# Nanobody design against a DUF427 domain-containing protein

The target is a DUF427 domain-containing protein, with the sequence: MPKAIWNGAVLAESDRTVVVENNHYFPADTINKEYFTDSNTHTTCPWKGVASYYSIEVDGQINKDAAWYYPSTKEKAKNIEGYVAFWKGVKVEA

The starting nanobody, numbered sequentially along its chain, is: QVQLVESGGGSVQAGGSLRLSCAASGRTSIIRSMAWFRQAPGKERENVAVIILSDGSTYYAESVKGRFTISRDNAKNTVYLQMNSLKPEDTAVYYCAADRLSGWILIYPENADYWGQGTQVTVSS

In silico complex, binder last:
Amino acid sequence: MPKAIWNGAVLAESDRTVVVENNHYFPADTINKEYFTDSNTHTTCPWKGVASYYSIEVDGQINKDAAWYYPSTKEKAKNIEGYVAFWKGVKVEA
Amino acid sequence: QVQLVESGGGSVQAGGSLRLSCAASGRTSIIRSMAWFRQAPGKERENVAVIILSDGSTYYAESVKGRFTISRDNAKNTVYLQMNSLKPEDTAVYYCAADRLSGWILIYPENADYWGQGTQVTVSS
């Protein structure tokens, strides 16, 4: 079962992840929201749409913009709309 | 503490329209997303729509797409639900909800930090 781990905390765990471009996208209901804060960072993917970001905080340590999601995807990425993916040292164990 | 107050519910014939309002008060600066849910008698509360307050991104349940529109007025700390082409199956108590995170976690009622009291919508055939 895929899980996302950073600084000793499980940020998300699900067997319903979708893999796109070698990233596990976790359903929004599977995150442990106590570790997440909003970020004002946005990036644009030509075929997925505009990504929004969360920062991760564990035990007072902050990993800025370590998670992203697409709140409104383009057609080819509808299967991950609202799903959350991780980078910047967040380990995803399959 | 955040308080949410819904208004605009009522009775309407099928095919009609209603506009619901949800006014937030208190510590509204911590709210990042808001949503409408509904609950019909004998059924579980279900998501209708979500809006992310910072950029206006929206999500709609499939059963209401193309008929309902969620919108916001951040200056008034208020969100709206414009309900067009109403059907008898839209009859329910409609609830406003709010959360401290943006994103689609507010699709799920267990993720809501704050709830309003609900407003009745009745659609007669």

Every structure and binding outcome here is a computational prediction, not an experimental result.

## Trial 1: Leu101Pro

Leu101, in the binder's CDR3, rests against the target's Lys33, Phe36 and Thr37. Proline here ranks lower, and the starting design remains the current lead. The variant has no reliable placement on the target. Proline probably both shortens the hydrophobic reach and constrains the loop's backbone.

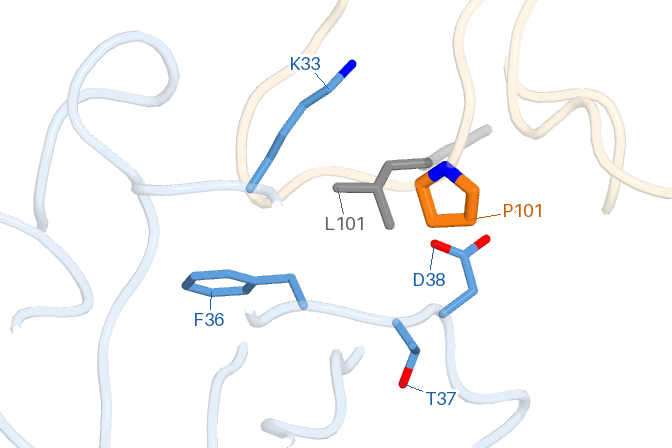
Leu101Pro overlaid on the earlier pose near Lys33, Phe36, Thr37 and Asp38, with the old side chain gray, the new one orange and target residues blue. The close-ups each come from a single predicted structure, whose polar contacts are dashed; a bond that most other predictions lack is treated as absent in the text.

## Trial 2: Ile107Arg/Asn111Trp

In CDR3, Ile107 has no persistent target contact, while Asn111 hydrogen-bonds through its backbone to the target's Lys33. The pair of replacements is predicted to be advantageous and becomes the current lead.

Arg107 forms a salt bridge with the target's Glu81, lies against Pro71 and hydrogen-bonds to its backbone. Trp111 keeps the Lys33 bond and spreads its ring over Ala28, Ile31, Lys33 and Tyr54. The pose shifts: binder Ile105 meets Tyr69 and binder Tyr108 bonds to Pro71 and Glu81, while Gly103 and Trp104 give up hydrogen bonds. Charge pairing and nonpolar burial may both help, but this trial cannot separate them.

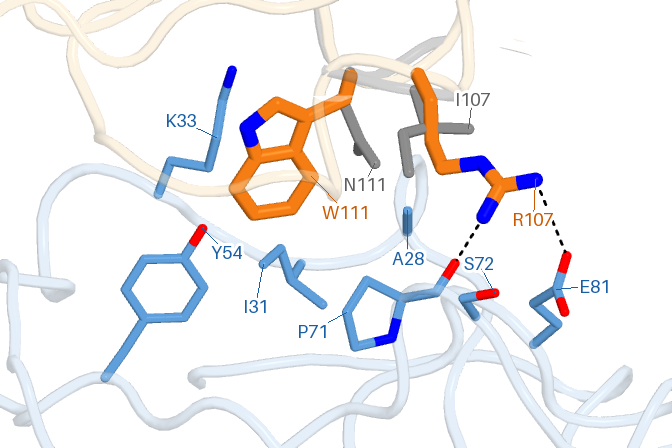
Ile107Arg/Asn111Trp, with the old binder overlaid on the new pose, near target Ala28, Ile31, Lys33, Tyr54, Pro71 and Glu81.

## Trial 3: Arg107Leu

The binder's Arg107 engages target Pro71 and Glu81. With leucine, the design ranks far lower and no longer docks convincingly. A leucine side chain can neither pair with a carboxylate nor donate a hydrogen bond, which suggests that arginine's polar end matters.

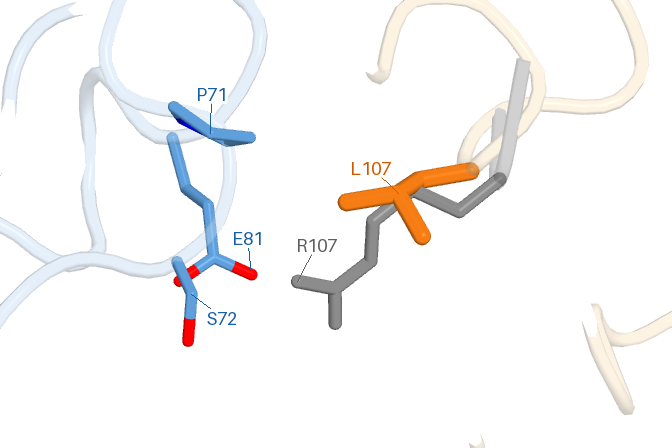
Arg107Leu overlaid on the earlier pose, beside target Pro71, Ser72 and Glu81.

## Trial 4: Glu110Trp

Glu110 of CDR3 lies against the target's Asp29. Tryptophan is predicted to be damaging. It still touches Asp29, but binder Tyr108 loses its interactions with Glu81 and its bond to the Pro71 backbone. The bulky ring may disturb the neighboring stretch of loop.

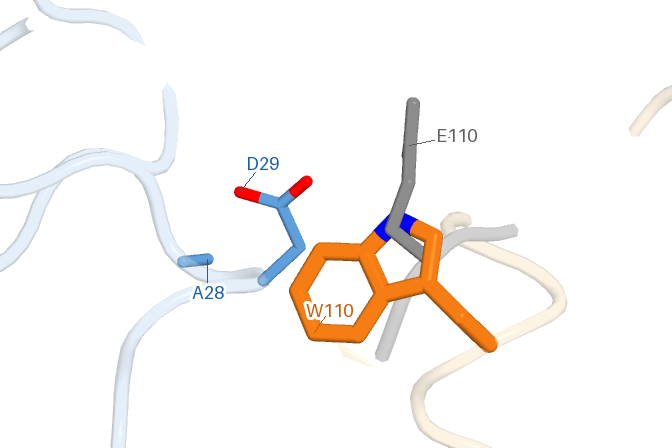
Glu110Trp beside target Ala28 and Asp29.

## Trial 5: Ile105Glu/Arg107Lys

Binder Ile105 touches the target's Tyr69, and Arg107 holds Pro71 and Glu81. Replacing both is predicted to destabilize the complex severely, and no dependable pose emerges. Glutamate brings charge to an aromatic surface, while lysine keeps the positive charge but lacks arginine's broad hydrogen-bonding group. Either could be responsible.

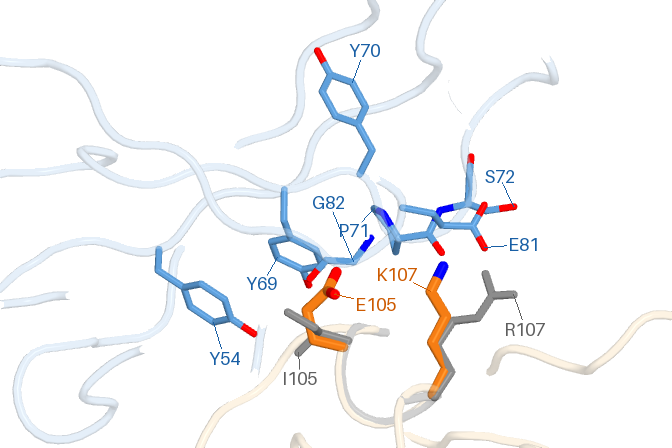
Ile105Glu/Arg107Lys overlaid on the earlier pose, near target Tyr54, Tyr69, Pro71, Glu81 and Gly82.

## Trial 6: Ile105Leu

This replacement moves the branch point of Ile105, the binder residue against target Tyr69. The variant ranks higher and takes over as the current lead.

Leu105 reaches Gly82 as well as Tyr69, so branching farther from the backbone seems to suit this surface. Binder Trp111 adds a contact with Phe36, and Tyr108 trades its earlier Pro71 and Glu81 interactions for a bond to the Glu81 backbone. Binder Glu110 now sits close to the like charge of Asp29.

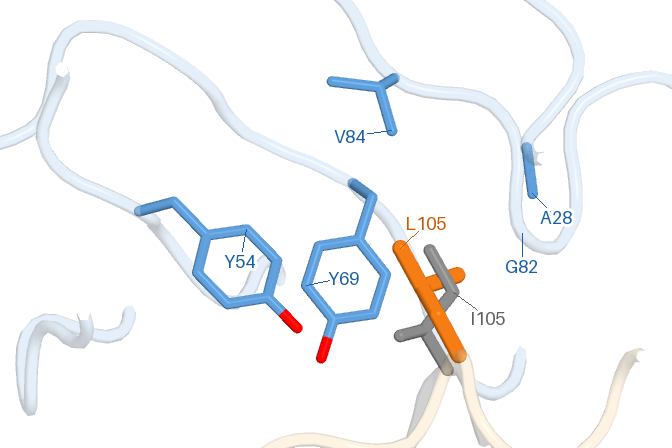
Ile105Leu among target Ala28, Tyr54, Tyr69, Gly82 and Val84.

## Trial 7: Asp99Glu/Leu105Ile

Asp99 of CDR3 makes a salt bridge with the target's Lys33, and Leu105 covers Tyr69 and Gly82. Together these replacements are predicted to be very damaging, leaving the binder without a credible pose. Isoleucine merely restores the design from trial 2, which did dock, so suspicion falls on Glu99. Its extra methylene may place the charge poorly.

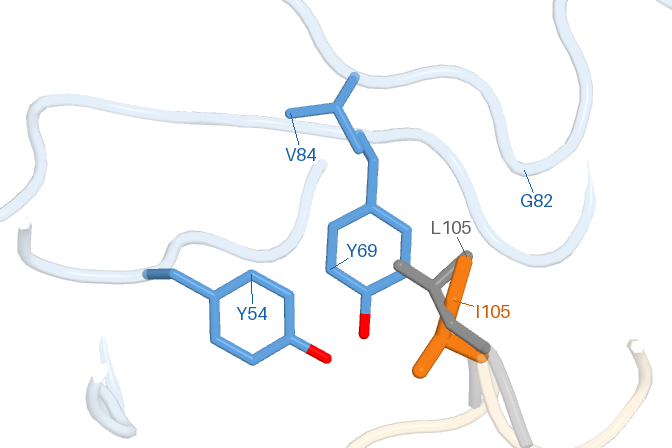
Leu105Ile near target Tyr54, Tyr69, Gly82 and Val84.

## Trial 8: Arg32Lys

Arg32, in CDR1, only grazes the target's Asp38. Lysine ranks lower, even though it forms a salt bridge with Asp38. The contacts do not account for this result.

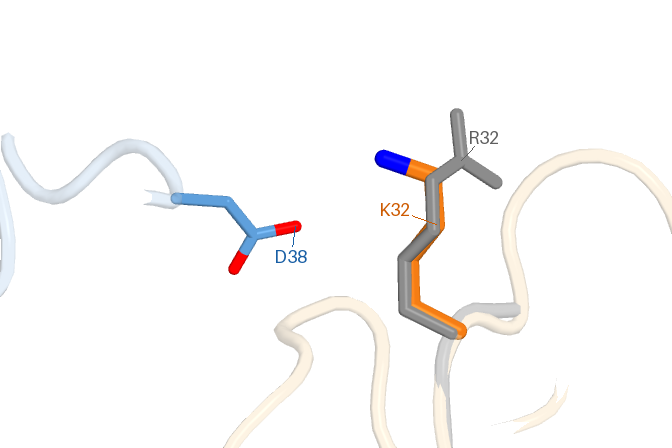
Arg32Lys next to target Asp38.

## Trial 9: Leu101Arg

In the current lead, binder Leu101 nestles among target Lys33, Phe36, Thr37 and Tyr54. Arginine is predicted to destabilize the complex markedly.

It keeps most of those neighbors and bonds to the Lys33 backbone, and binder Trp111 and Ala112 also gain hydrogen bonds. However, it loses Thr37 and brings a positive charge close to Lys33. Repulsion and a poorer nonpolar fit probably outweigh the gains.

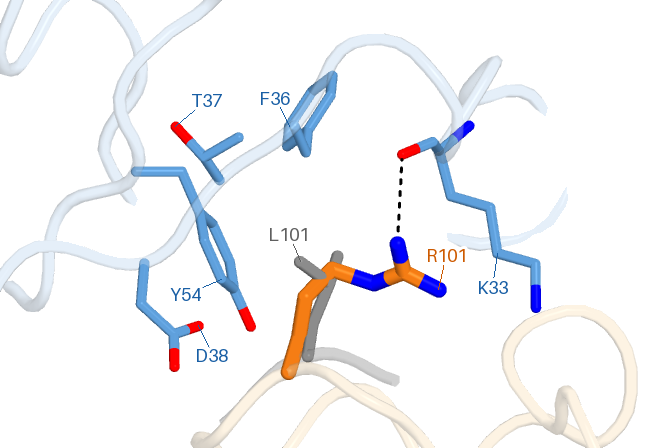
Leu101Arg among target Lys33, Phe36, Thr37, Asp38 and Tyr54.

## Trial 10: Leu105Tyr

Binder Leu105 sits against target Tyr69 and Gly82. With tyrosine in its place, the design ranks much lower.

The ring lies instead against Ala28, Ile31 and Tyr54, hydrogen-bonding to the last. Binder Trp104 loses its backbone bond to Tyr69, and Arg107 loses both its Pro71 bond and its Glu81 salt bridge. Tyrosine appears too large for leucine's site, and accommodating it elsewhere may dislodge the loop.

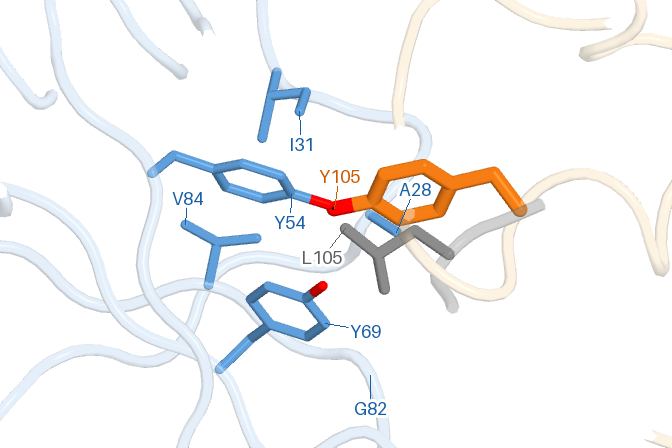
Leu105Tyr among target Ala28, Ile31, Tyr54, Tyr69, Gly82 and Val84.

## Trial 11: Ile52Gln

Ile52 belongs to CDR2 and has no lasting contact with the target. Glutamine is predicted to be advantageous, and this variant becomes the current lead. Gln52 makes no lasting contact either, so the interface offers no explanation, although an indirect effect on the nanobody's loops is possible.

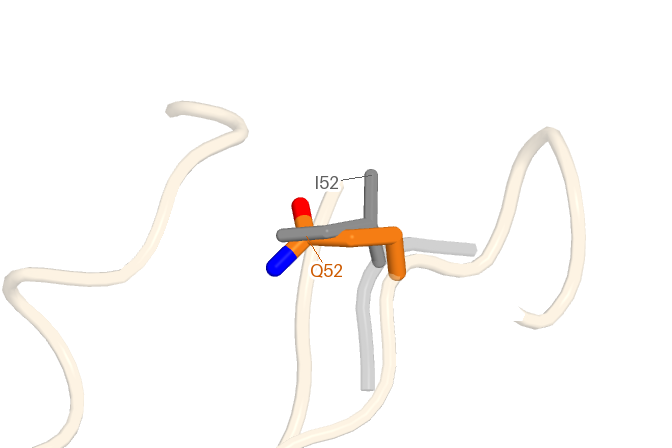
Ile52Gln, with no target residue near enough to be drawn.

## Trial 12: Leu101Phe

Phenylalanine offers a larger hydrophobic group where binder Leu101 meets target Lys33, Phe36, Thr37 and Tyr54. The replacement is predicted to be severely damaging, and the binder's placement becomes uncertain. Taken with proline and arginine, this suggests that the site selects for leucine's shape as well as its nonpolar character.

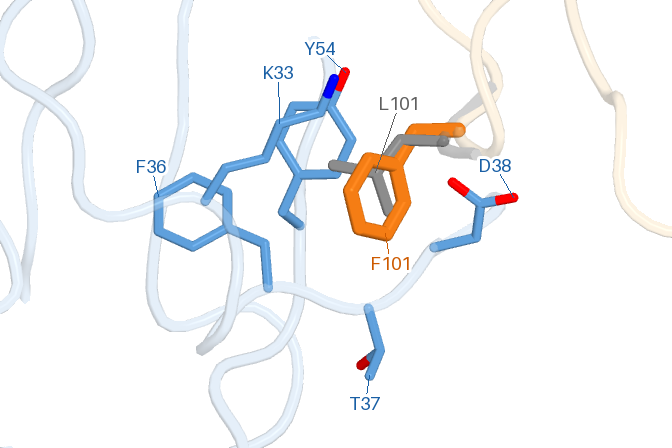
Leu101Phe among target Lys33, Phe36, Thr37, Asp38 and Tyr54.

## Trial 13: Ile30Ser

Ile30 in CDR1 does not consistently touch the target. Serine is predicted to be tolerated, ranking about level with the current lead, which is kept. Ser30 also stays clear of the interface, consistent with the lack of effect.

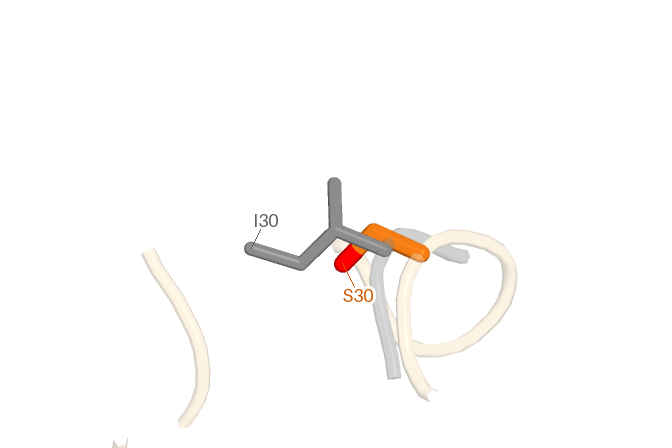
Ile30Ser, with no target residue close enough to show.

## Trial 14: Ile30Ser/Glu110Ser

The same CDR1 replacement, away from the target, is now combined with one at binder Glu110, which lies against the like-charged Asp29. The pair is predicted to stabilize the complex, and both are carried into the current lead.

Ser110 still touches Asp29, while Ser30 remains uninvolved. Since Ile30Ser alone made little difference, the gain probably comes from position 110, where serine removes the repulsion without tryptophan's bulk.

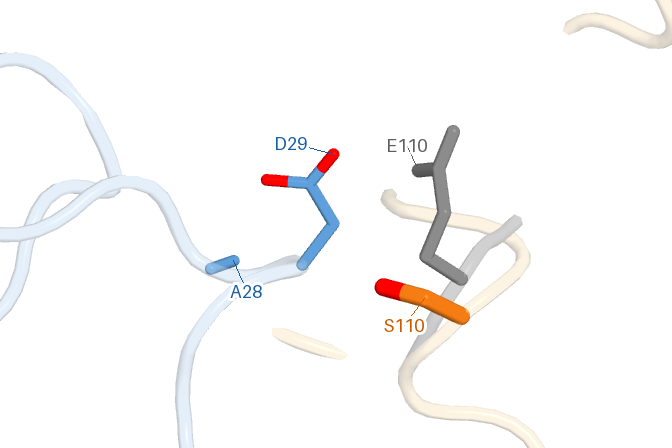
Glu110Ser beside target Ala28 and Asp29.

## Trial 15: Leu105Val

Valine shortens binder Leu105, which spans target Tyr69 and Gly82. The design ranks far lower.

Val105 touches Ile31 instead. The Arg107 salt bridge to Glu81 disappears, as do the hydrogen bonds that binder Arg100 makes in the current lead to the backbone of Lys33 and Phe36. Side chains both smaller and larger than leucine thus leave its site, suggesting that a close fit here positions much of CDR3.

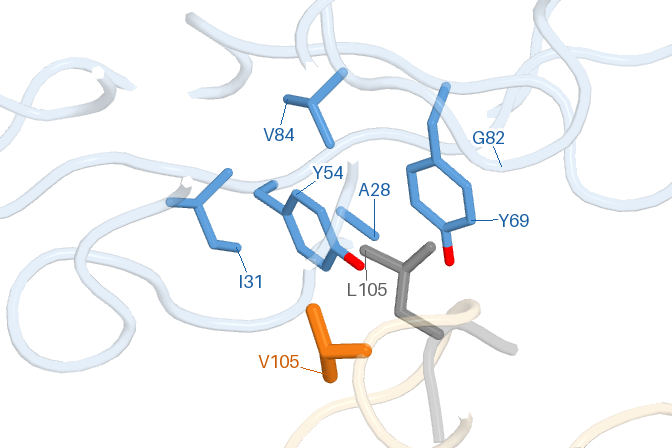
Leu105Val among target Ala28, Ile31, Tyr54, Tyr69, Gly82 and Val84.

## Trial 16: Arg107Leu

This replacement returns in the newer background, where binder Arg107 still bonds to the target's Pro71 backbone and pairs with Glu81. It is again predicted to be strongly damaging. This time a pose is available, and Leu107 only brushes Pro71. Losing both polar interactions is the likely cause.

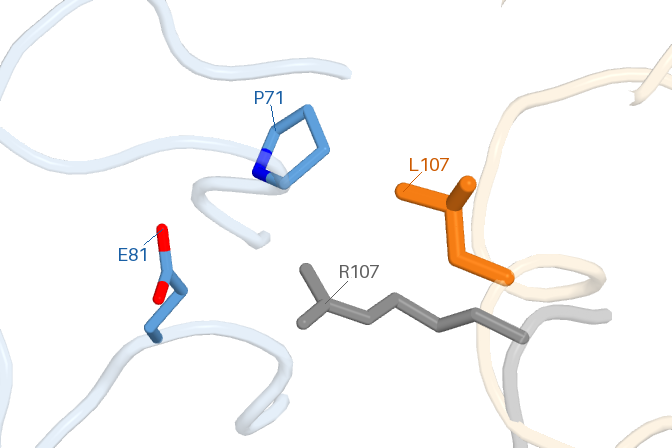
Arg107Leu beside target Pro71 and Glu81.

## Trial 17: Asp99Trp

Binder Asp99 pairs with the target's Lys33. Tryptophan ranks lower.

Trp99 gives up the salt bridge and leans on Tyr54, which binder Trp111 no longer touches. Leu101 loses Lys33, and Tyr108 loses its Glu81 bond. New contacts from binder Leu101, Leu105 and Ser110 apparently compensate only in part. Because tryptophan still docks, a missing salt bridge alone is unlikely to explain the larger drop in trial 7.

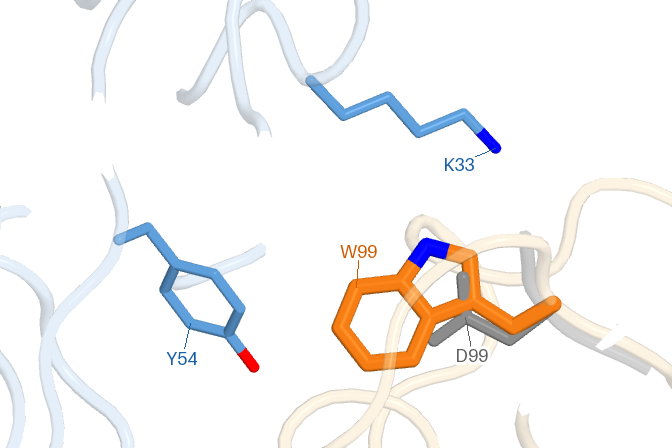
Asp99Trp near target Lys33 and Tyr54.

## Trial 18: Ser102Asn/Ser110Asp

Binder Ser102 hydrogen-bonds through its backbone to target Asp38 and Tyr54, and through its side chain to Asp38. Ser110 rests against Asp29. The double replacement is predicted to destabilize the complex, so the current lead stands.

Asn102 preserves the hydrogen bonds and fits against Asp38, while Asp110 puts a negative charge back beside Asp29. Renewed repulsion is the likelier cause, though neither replacement is tested alone.

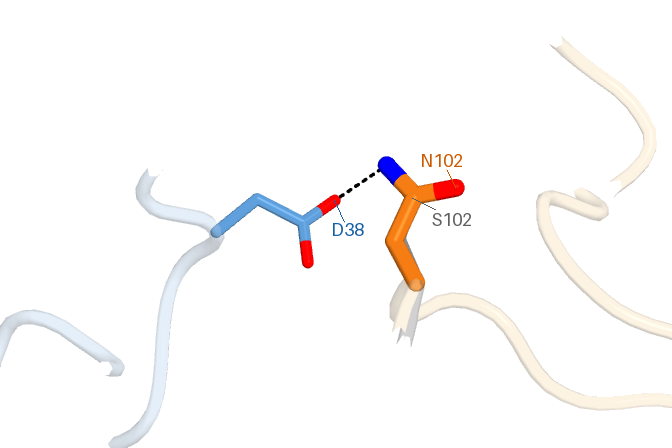
Ser102Asn next to target Asp38.

## What the predictions favor against this target

The best design comes from trial 14 and carries Ile30Ser/Ile52Gln/Ile105Leu/Ile107Arg/Glu110Ser/Asn111Trp. It ranks far higher than the start and has a confidently predicted interface.

Its sequence is: QVQLVESGGGSVQAGGSLRLSCAASGRTSSIRSMAWFRQAPGKERENVAVIQLSDGSTYYAESVKGRFTISRDNAKNTVYLQMNSLKPEDTAVYYCAADRLSGWLLRYPSWADYWGQGTQVTVSS

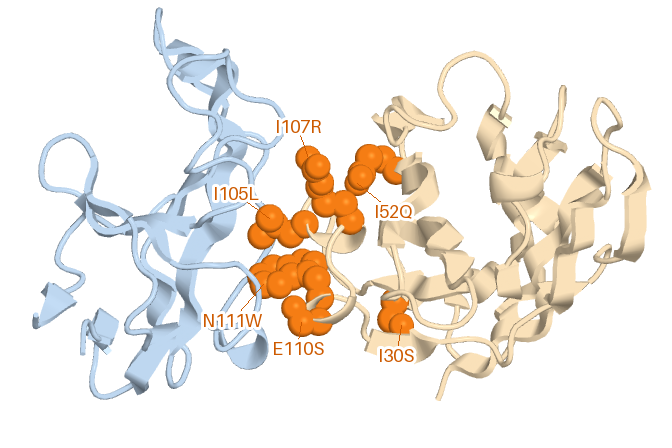
The whole final complex, with the target pale blue, the binder pale orange and side chains that differ from the start as orange spheres.

CDR3 carries the modelled interface. The predictions favor leucine at binder position 101, against target Lys33, Phe36, Thr37 and Tyr54, and at 105, against Tyr69 and Gly82. Tryptophan at 111 covers Ile31, Lys33, Phe36 and Tyr54, although it is introduced only together with Arg107. Binder Trp104 and Tyr108 add aromatic contacts at Pro71 and at Ala28 and Gly82, respectively.

Around these, the predictions favor complementary charge: arginine at 107 for the target's Glu81 and Pro71 backbone, and aspartate at 99 for Lys33, which binder Asp113 also pairs with. Ser102 supplies hydrogen bonds to Asp38 and Tyr54, and a small neutral residue suits position 110 beside Asp29. Outside CDR3, Arg32 and Gln52 are preferred for reasons the contacts do not reveal.

The predictions argue against resizing either leucine, placing positive charge at 101, putting an acid or a bulky ring at 110, and making 107 hydrophobic. They also give little reward to new contacts that displace those already holding the loop in place.